Engineer: The target is large ribosomal subunit protein uL1 from Haemaphysalis longicornis, or possibly one domain of it: MNPHVTTEKLHNCIDQVLQQAAKRRRKFLETVQLIIALKRRRHRSRSGPSITVQLKHVPKPHFRVCVLGDKDHFREARANRLGCKDKADILELNKSTAKVSKLLRKFDAFLISPSLVDGLPNDLMTALKGRSKEPVVLTPEESMSAHIRKLKINVKLEANTAAPRVVTVGHVKMTREELTENITLVVDSLVSLLKNHWLDVRRIIIKSCMGPPQRLY

The starting design is a 69-residue minibinder: MTDYELFSEAFDRFRPRYYEDHPYDEDEDGEEYYSEEEMADGFFDFVFRNSKDRRLRRYARRQYRLFRQ

Predicted starting complex, target first:
């Protein structure tokens, strides 16, 4: 914890976010977002370092997974009421950019059978990568449910974008302590990734989806 | 009245169309819940197409940019 972001300040910001959300209940369970604005750098157009961080608490209350599956994985996905698409479905939906866009909006993450990886249309893979939803390959070493648990807590952090970074760190039914743990992990991990650490950080904001912002930094 | 209060009052009065625009989904137990994505997308679309209030539209545009990231 640095002198600019004390535990006390973080707790106060979180308390305000949760209090404001409780004051105006929405028809949906609001996520809590961490927004990090970085200072501009000369090489902002180049790829910078990135890491994947495993959060301590699942941030999204309703995580929607679609399995791009062979016969066996497709059947398993249906039995568990997950989204699923087989090879024929993939080829058919890829004929329409509107259907691809709908797929990307409906699901948070994708799993894919190993046998389908080579046959995935390049246009679809490009669209998935553009939304940071590149499918994770199902392996025999781990169950489908184990893959899903990892997807729920993994967050990719990148050092070299000009736009503010928005990270979902939880929801309004989480405790202050749970949100503190997720936020601290994300902030510390991102700052350590930056060349000049806190000097590269312009602003940090915490807010619920529809709530007012709380400035942490 | 703050921009946030204006925005929140508009959202509280927002009613998505039932049946065709219903913003709910089902969880792993088959229970219906309102989807954040569908509710928020519906509201932003409603504001941008229908509101004549420049304060509301300006604030909503800022929130929409954060939401769609």
């Amino acid at each position: 914890m640095n002198p600019h972001v004390t535990t006390e300040k973080l707790h106060n910001c979180i308390d305000q976010v949760l209090q404001q959300a409780a004051k105006r209940r929405r028809k949906f369970l609001e996520t809590v977002q961490l927004i990090i604005a970085l200072k501009r750098r000369r090489h902002r157009s180049r790829s910078g370092p990135s890491i994947t961080v495993q959060l301590k608490h699942v941030p999204k209350p309703h995580f929607r997974v679609c399995v791009l599956g062979d016969k066996d994985h497709f059947r398993e996905a249906r039995a568990n009421r997950l989204g699923c698409k087989d090879k024929a479905d993939i080829l058919e939906l890829n004929k329409s950019t509107a259907k691809v866009s709908k797929l990307l909006r409906k699901f948070d993450a994708f799993l894919i059978s190993p046998s389908l990886v080579d046959g995935l249309p390049n246009d679809l893979m490009t669209a998935l990568k553009g939304r940071s939803k590149e499918p994770v390959v199902l392996t025999p070493e781990e169950s489908m449910s184990a893959h899903i648990r990892k997807l729920k807590i993994n967050v990719k952090l990148e050092a070299n974008t000009a736009a503010p970074r928005v990270v979902t760190v939880g929801h309004v039914k989480m405790t202050r302590e749970e949100l503190t743990e997720n936020i601290t992990l994300v902030v510390d991990s991102l700052v350590s990734l930056l060349k000049n650490h806190w000097l590269d950080v312009r602003r940090i904001i915490i807010k619920s989806c529809m709530g007012p912002p709380q400035r942490l930094y | 009245m703050t921009d946030y209060e204006l925005f929140s009052e508009a959202f509280d009065r927002f009613r998505p169309r039932y049946y065709e625009d219903h913003p709910y989904d089902e969880d792993e137990d088959g229970e219906e819940y309102y989807s954040e994505e569908e509710m928020a997308d519906g509201f932003f679309d409603f504001v941008f197409r229908n509101s004549k209030d420049r304060r509301l539209r300006r604030y909503a545009r800022r929130q929409y940019r954060l939401f769609r990231q």

What does the site look like?

Analyst: It is rich in arginine and lysine. A target loop presents Arg26, Lys27 and Phe28, leading into strand residue Thr31, while another runs from Cys209 through Met210 and Gly211 to Pro212. Other positive charges include Arg24, Lys60, Arg64, Arg105 and Lys207. All structures and outcomes here come from computation, not experiment.

Engineer: The first step changes the binder's Tyr4 to Leu, Phe14 to Val and Phe67 to Glu. What happens?

Analyst: The predicted effect is strongly negative, with no reliable pose. Tyr4 originally hydrogen-bonds to target Arg26 and rests on Gly211 and Pro212. Phe14 grazes target Lys27, and Phe67 lies against Cys209. All three rings go at once, so the loss cannot be assigned to one.

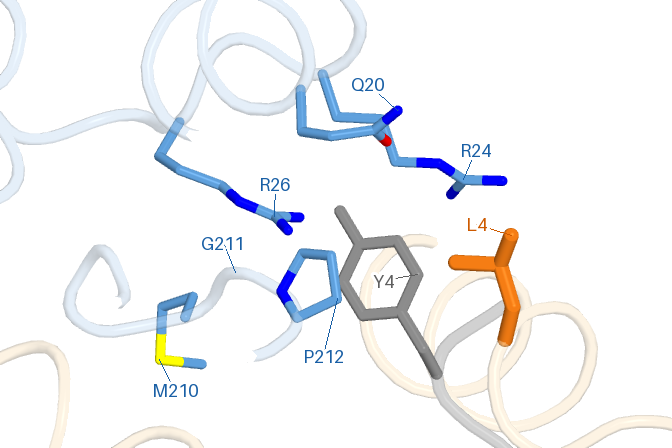
Tyr4 to Leu, overlaid on the earlier pose near target Arg26, Gly211 and Pro212, with the old side chain gray, the new one orange and target residues blue. Each close-up shows one of several predicted models, with close polar atoms joined by dashes; the text goes by what most predictions agree on, which may be fewer bonds.

Engineer: What about Ser35 to Asp, in a binder loop?

Analyst: That is expected to be a weaker binder, and its placement is uncertain. Ser35 only brushes target Phe28 and Arg64. An acid near arginine sounds attractive, and these light contacts do not explain the result.

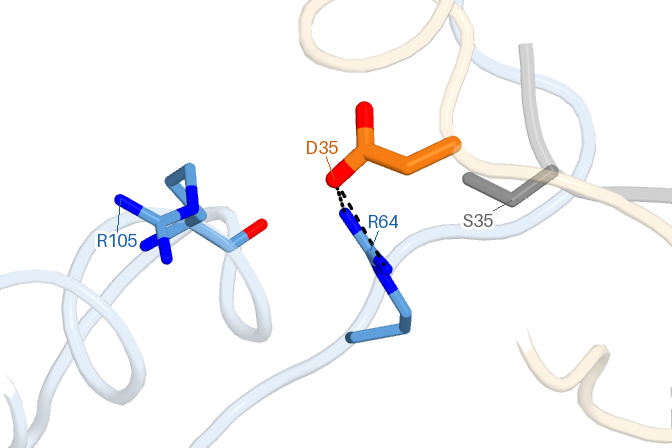
Ser35 to Asp, with target Arg64 and Arg105.

Engineer: And Tyr4 to Lys with Glu37 to Val?

Analyst: The pair is computed to be very unfavorable, leaving no dependable pose. Lysine puts a positive charge where tyrosine meets target Arg26, and valine cannot keep Glu37's salt bridge to target Arg64. Either could be costly on this basic surface.

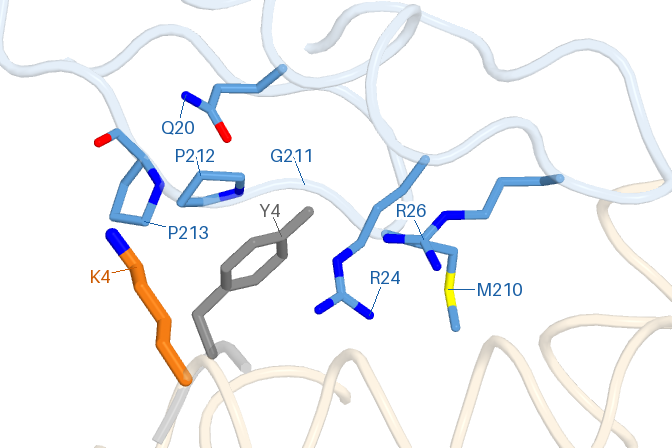
Tyr4 to Lys, overlaid on the earlier pose near target Arg24, Arg26 and Pro212.

Engineer: How does Glu36 to Ala fare, in the binder's second helix?

Analyst: By the model, it is far less likely to bind, and no pose is convincing. Glu36 lies against target Phe28, Thr31 and Cys209, and hydrogen-bonds to Thr31, including its backbone. Alanine has neither the reach nor the polar tip, so it probably removes an anchor.

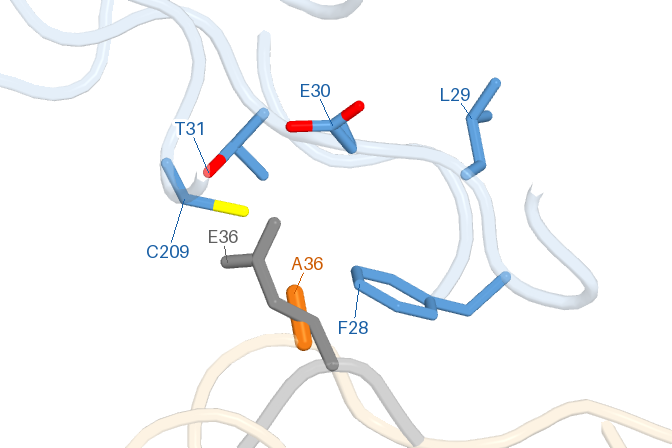
Glu36 to Ala, with target Phe28, Thr31 and Cys209.

Engineer: Suppose the edit is Glu36 to Arg.

Analyst: It is predicted to bind more weakly. Arginine still touches target Phe28 and Thr31, but loses the hydrogen bonds and the Cys209 contact, and brings positive charge near Lys60. Binder Ser35 gains a hydrogen bond to target Arg64, while binder Tyr34 and Phe67 lose packing. Length seems to preserve some fit without replacing the carboxylate.

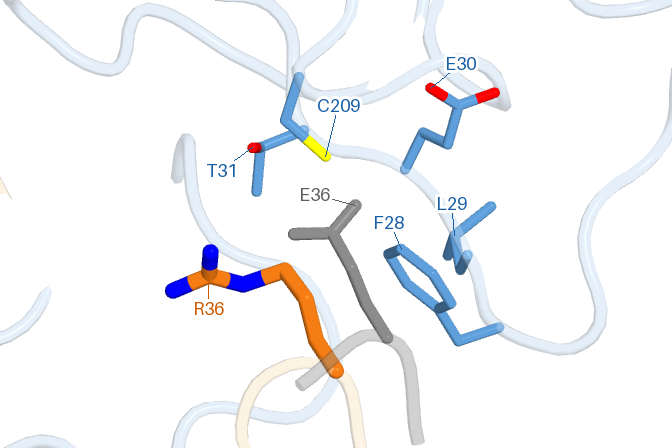
Arg replacing Glu36, near target Phe28, Glu30 and Thr31.

Engineer: What comes of Tyr4 to Trp, Phe7 to Tyr and Gly30 to Asp?

Analyst: Together they are computed to be highly unfavorable, with no trustworthy pose. Tryptophan enlarges the ring on target Gly211 and Pro212, tyrosine adds a hydroxyl where Phe7 meets target Met210, and aspartate replaces a flexible glycine just touching target Arg81. Their effects cannot be separated.

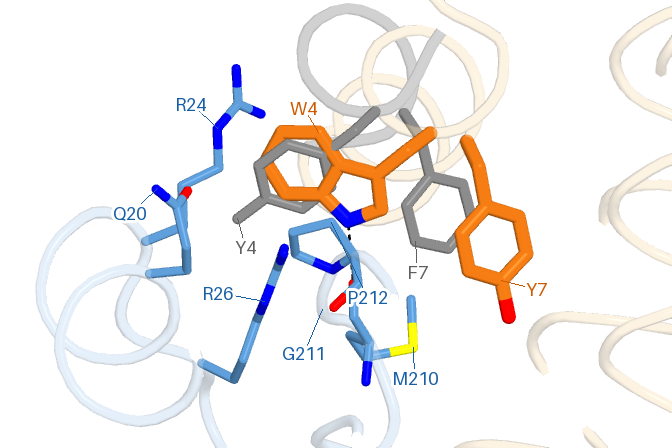
Tyr4 to Trp and Phe7 to Tyr, with target Arg26, Met210 and Pro212.

Engineer: Take Phe67 to Gln alone, in the binder's third helix.

Analyst: A much weaker binder is expected, and its position is unresolved. Phe67 covers target Cys209, and a polar amide may be a poor substitute for that broad nonpolar face.

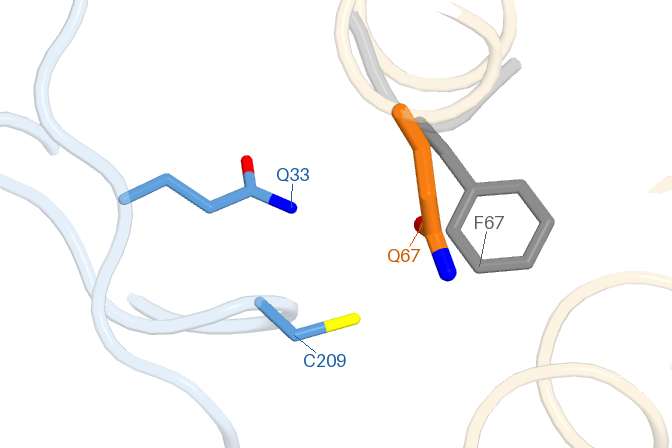
Phe67 to Gln, beside target Gln33 and Cys209.

Engineer: And Glu9 to Val, in the first helix?

Analyst: The predicted effect is large and negative, without a reliable pose. Glu9 hardly reaches target Arg24, so direct contact explains little. Losing negative charge could matter, as could valine's poor fit to helices.

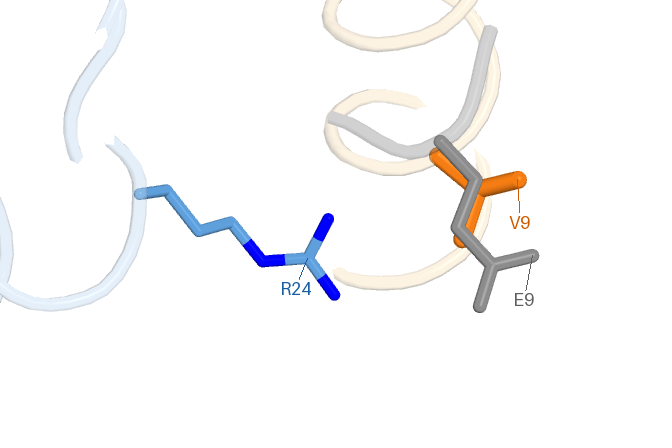
Glu9 to Val, overlaid on the earlier pose beside target Arg24.

Engineer: What does Gln63 to Glu do, in the third helix?

Analyst: This variant is predicted to bind more tightly and becomes the best design so far. A hydrogen bond to target Lys207 turns into a salt bridge, plausibly helping by adding charge with little change in shape. The pose also shifts: binder Tyr4 hydrogen-bonds to the target's Met210 backbone, and binder Glu37 pairs with target Arg131 and Lys133. Salt bridges to target Arg24 and Lys152 are lost.

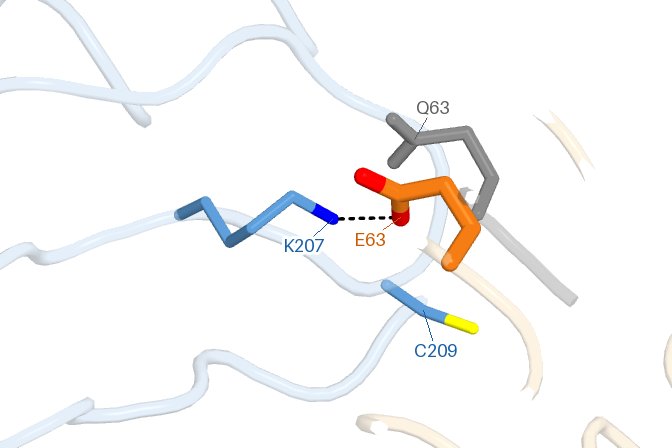
Gln63 to Glu, with target Lys207 and Cys209.

Engineer: With Glu63 carried forward, how does Tyr4 to Trp do by itself?

Analyst: It is much less likely to bind, by the model. Tryptophan keeps the packing on target Gly211 and Pro212 and hydrogen-bonds to the backbone of Met210 and Gly211. However, both position 4 and binder Ser8 lose their hydrogen bonds to target Arg26, and binder Phe44 leaves target Met210. The larger ring may disturb its neighbors in this setting.

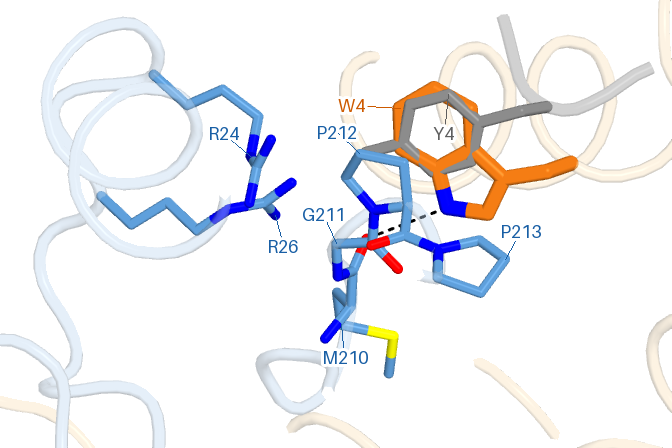
Tyr4 to Trp, among target Arg26, Met210, Gly211 and Pro212.

Engineer: How about Glu5 to His, Ser8 to Gly and Glu38 to Leu?

Analyst: This step is computed to be very unfavorable, and the pose is uncertain. Glu5 skims target Arg24, Ser8 hydrogen-bonds to Arg24 and Arg26, and Glu38 lies against Arg105. The edits remove acids and a hydroxyl facing arginines, and glycine may loosen the helix, though no cause is isolated.

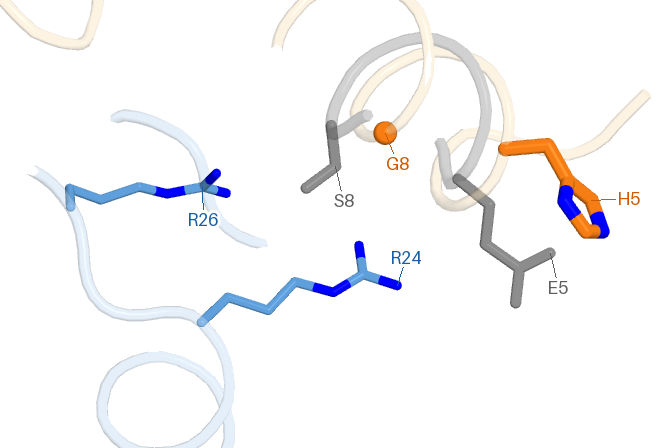
Ser8 to Gly and Glu5 to His, overlaid on the earlier pose near target Arg24 and Arg26.

Engineer: What follows from Arg15 to Leu, Asp29 to Tyr and Arg68 to Ala?

Analyst: The result is expected to be a stronger binder, making it the best design so far. Arg15 sat near target Lys27, and Arg68 near target Arg131. Now Leu15 rests against target Arg26, and Ala68's backbone hydrogen-bonds to Arg131. Position 29 has no lasting contact either way. The pose shifts, with binder Ser35 and Glu37 engaging target Arg64 as Glu37 leaves Arg131 and Lys133. Reduced repulsion is a reasonable explanation, but the credit belongs to the set.

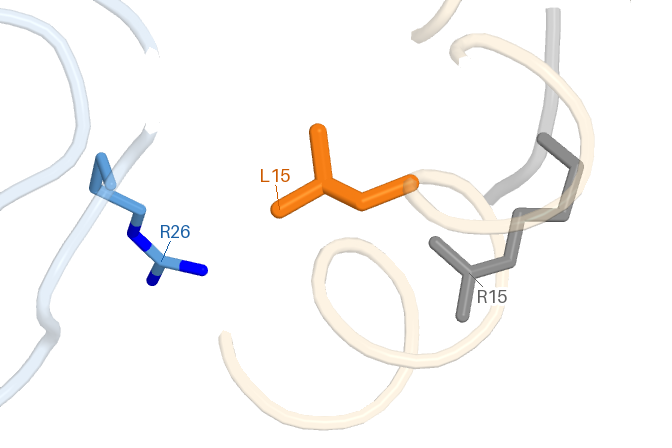
Arg15 to Leu beside target Arg26, with the old binder overlaid on the new pose.

Engineer: Keeping those, what about Tyr19 to Phe, Glu36 to Gln and Glu63 to Lys?

Analyst: Predicted binding is far weaker, with no credible pose. Tyr19, which lies on target Lys27, loses its hydroxyl. The residue bonded to target Thr31 loses its charge, and the partner of target Lys207 turns positive. That reversal is a natural suspect, although any of the three could contribute.

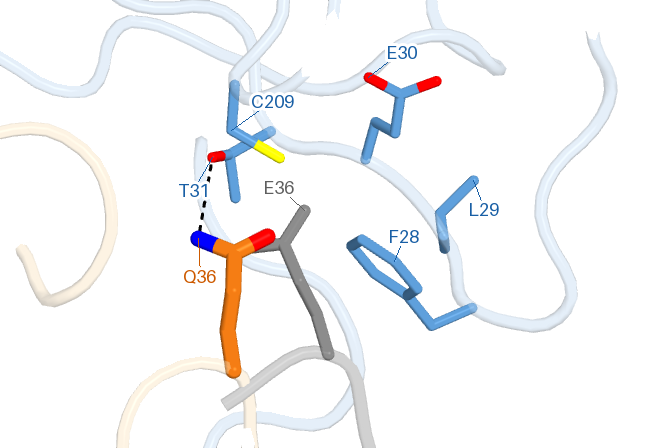
Glu36 to Gln, with target Phe28, Glu30, Thr31 and Cys209.

Engineer: And Tyr4 to Trp alongside Ser8 to Asp and Phe46 to Tyr?

Analyst: The predicted effect is about neutral, so the best design so far stands. Trp4 keeps tyrosine's contacts with target Met210, Gly211 and Pro212 and also touches Arg24. Asp8 forms salt bridges with target Arg24 and Arg26, where serine only grazed Arg26. Position 46 stays clear of the target. The acid may offset a cost of tryptophan, but the surrounding design has also changed since Trp4 appeared alone.

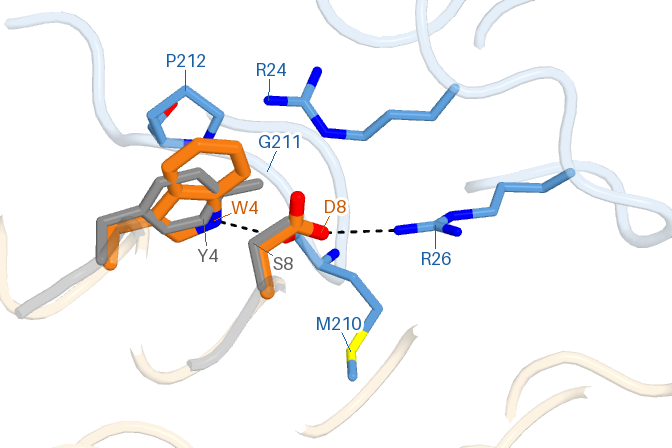
Tyr4 to Trp and Ser8 to Asp, near target Arg24, Arg26 and Pro212.

Engineer: What is the outcome of Glu37 to Gln with Phe67 to Leu?

Analyst: The model makes binding less likely. Glu37's salt bridges to target Lys60 and Arg64 disappear, as does binder Ser35's hydrogen bond to Arg64. Leu67 touches target Cys209, whereas Phe67 in this design meets Arg105. The lost attraction may outweigh relief from nearby target Asp108, though leucine could share the cost.

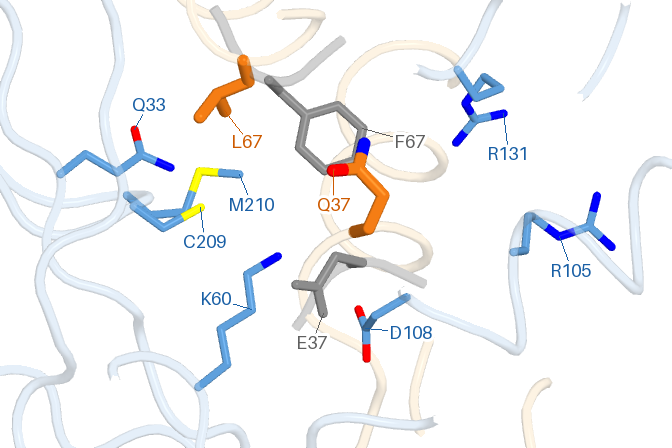
Glu37 to Gln and Phe67 to Leu, with target Lys60, Arg105, Asp108 and Cys209.

Engineer: Consider Tyr4 to Arg, Tyr33 to Thr and Glu38 to Gln.

Analyst: A far weaker binder is expected, in a different pose. Arg4 abandons target Met210, Gly211 and Pro212 for Phe28, and comes near the like charge of Lys173. Thr33 loses tyrosine's packing on target His62, and Gln38 loses light contacts with target Arg64 and Lys106. The aromatic rings may have helped hold the earlier orientation.

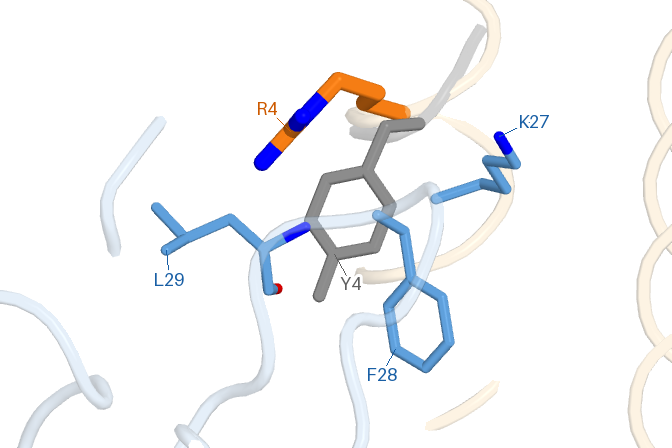
Tyr4 to Arg near target Lys27, Phe28 and Leu29, with the old binder overlaid on the new pose.

Engineer: What about Asp25 to Asn and Met39 to Val?

Analyst: These are computed to be strongly favorable, and both are kept. Asn25, in a binder strand, just reaches target Arg64, where aspartate had no stable contact. Val39, in the second helix, lies on target Phe28 as methionine did. Binder Phe44 gains contact with target Met210, while binder Phe67 leaves Arg105. The smaller valine might let the helix settle closer, but the contacts hardly explain so large a gain, and neither edit is isolated.

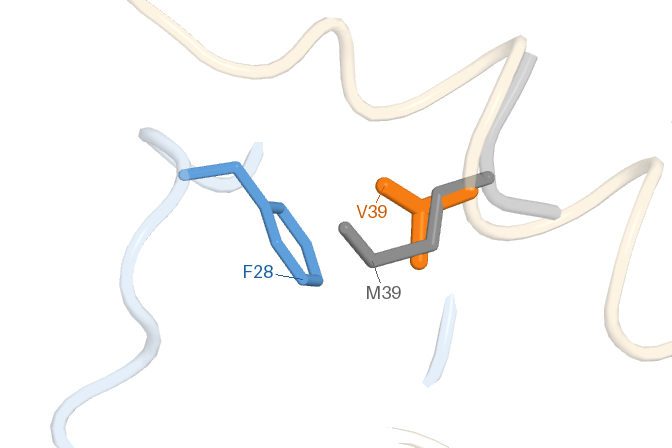
Met39 to Val, against target Phe28.

Engineer: Which design is best overall?

Analyst: That last one, which has a confidently modelled interface and is predicted to bind much more tightly than the start. It carries Arg15 to Leu, Asp25 to Asn, Asp29 to Tyr, Met39 to Val, Gln63 to Glu and Arg68 to Ala.

Its sequence is: MTDYELFSEAFDRFLPRYYEDHPYNEDEYGEEYYSEEEVADGFFDFVFRNSKDRRLRRYARREYRLFAQ

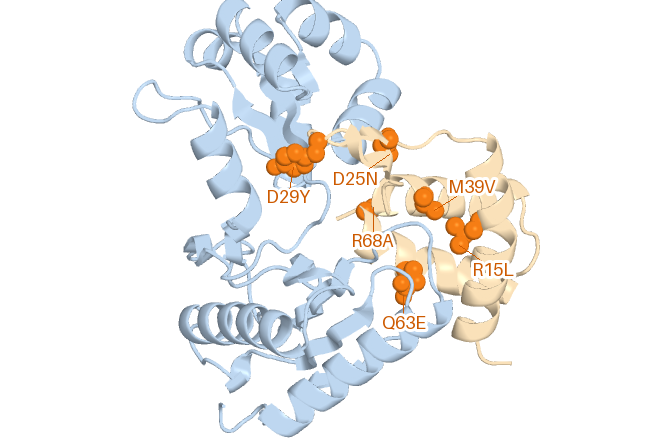
The final complex, with the target pale blue, the binder pale orange and side chains that differ from the start as orange spheres.

Engineer: So what does this target want from a binder?

Analyst: The predictions favor a nonpolar center bordered by well-placed acids. Binder Phe7, Phe11, Phe43 and Phe44 gather around target Met210, while Phe11 and Val39 cover target Phe28. Tyrosine suits position 4, against target Gly211 and Pro212, and leucine at 15 fits along target Arg26.

Single edits support glutamate at 36, for hydrogen bonding to target Thr31, and at 63, for pairing with target Lys207. They also favor retaining Glu9, Ser35 and Phe67, for less clear reasons. Further salt bridges join binder Asp12, Glu26 and Asp41 to target Arg26, Arg81 and Arg105 respectively, and binder Glu37 and Glu38 to target Arg64.

The predictions argue against positive charges facing this basic surface, against stripping acids from their partners, and against replacing the rings at 4 and 67 with charged or amide side chains. Negative charge needs the right location, however: Asp35 is computed to be unfavorable, and the best design gives up the acids at 25 and 29.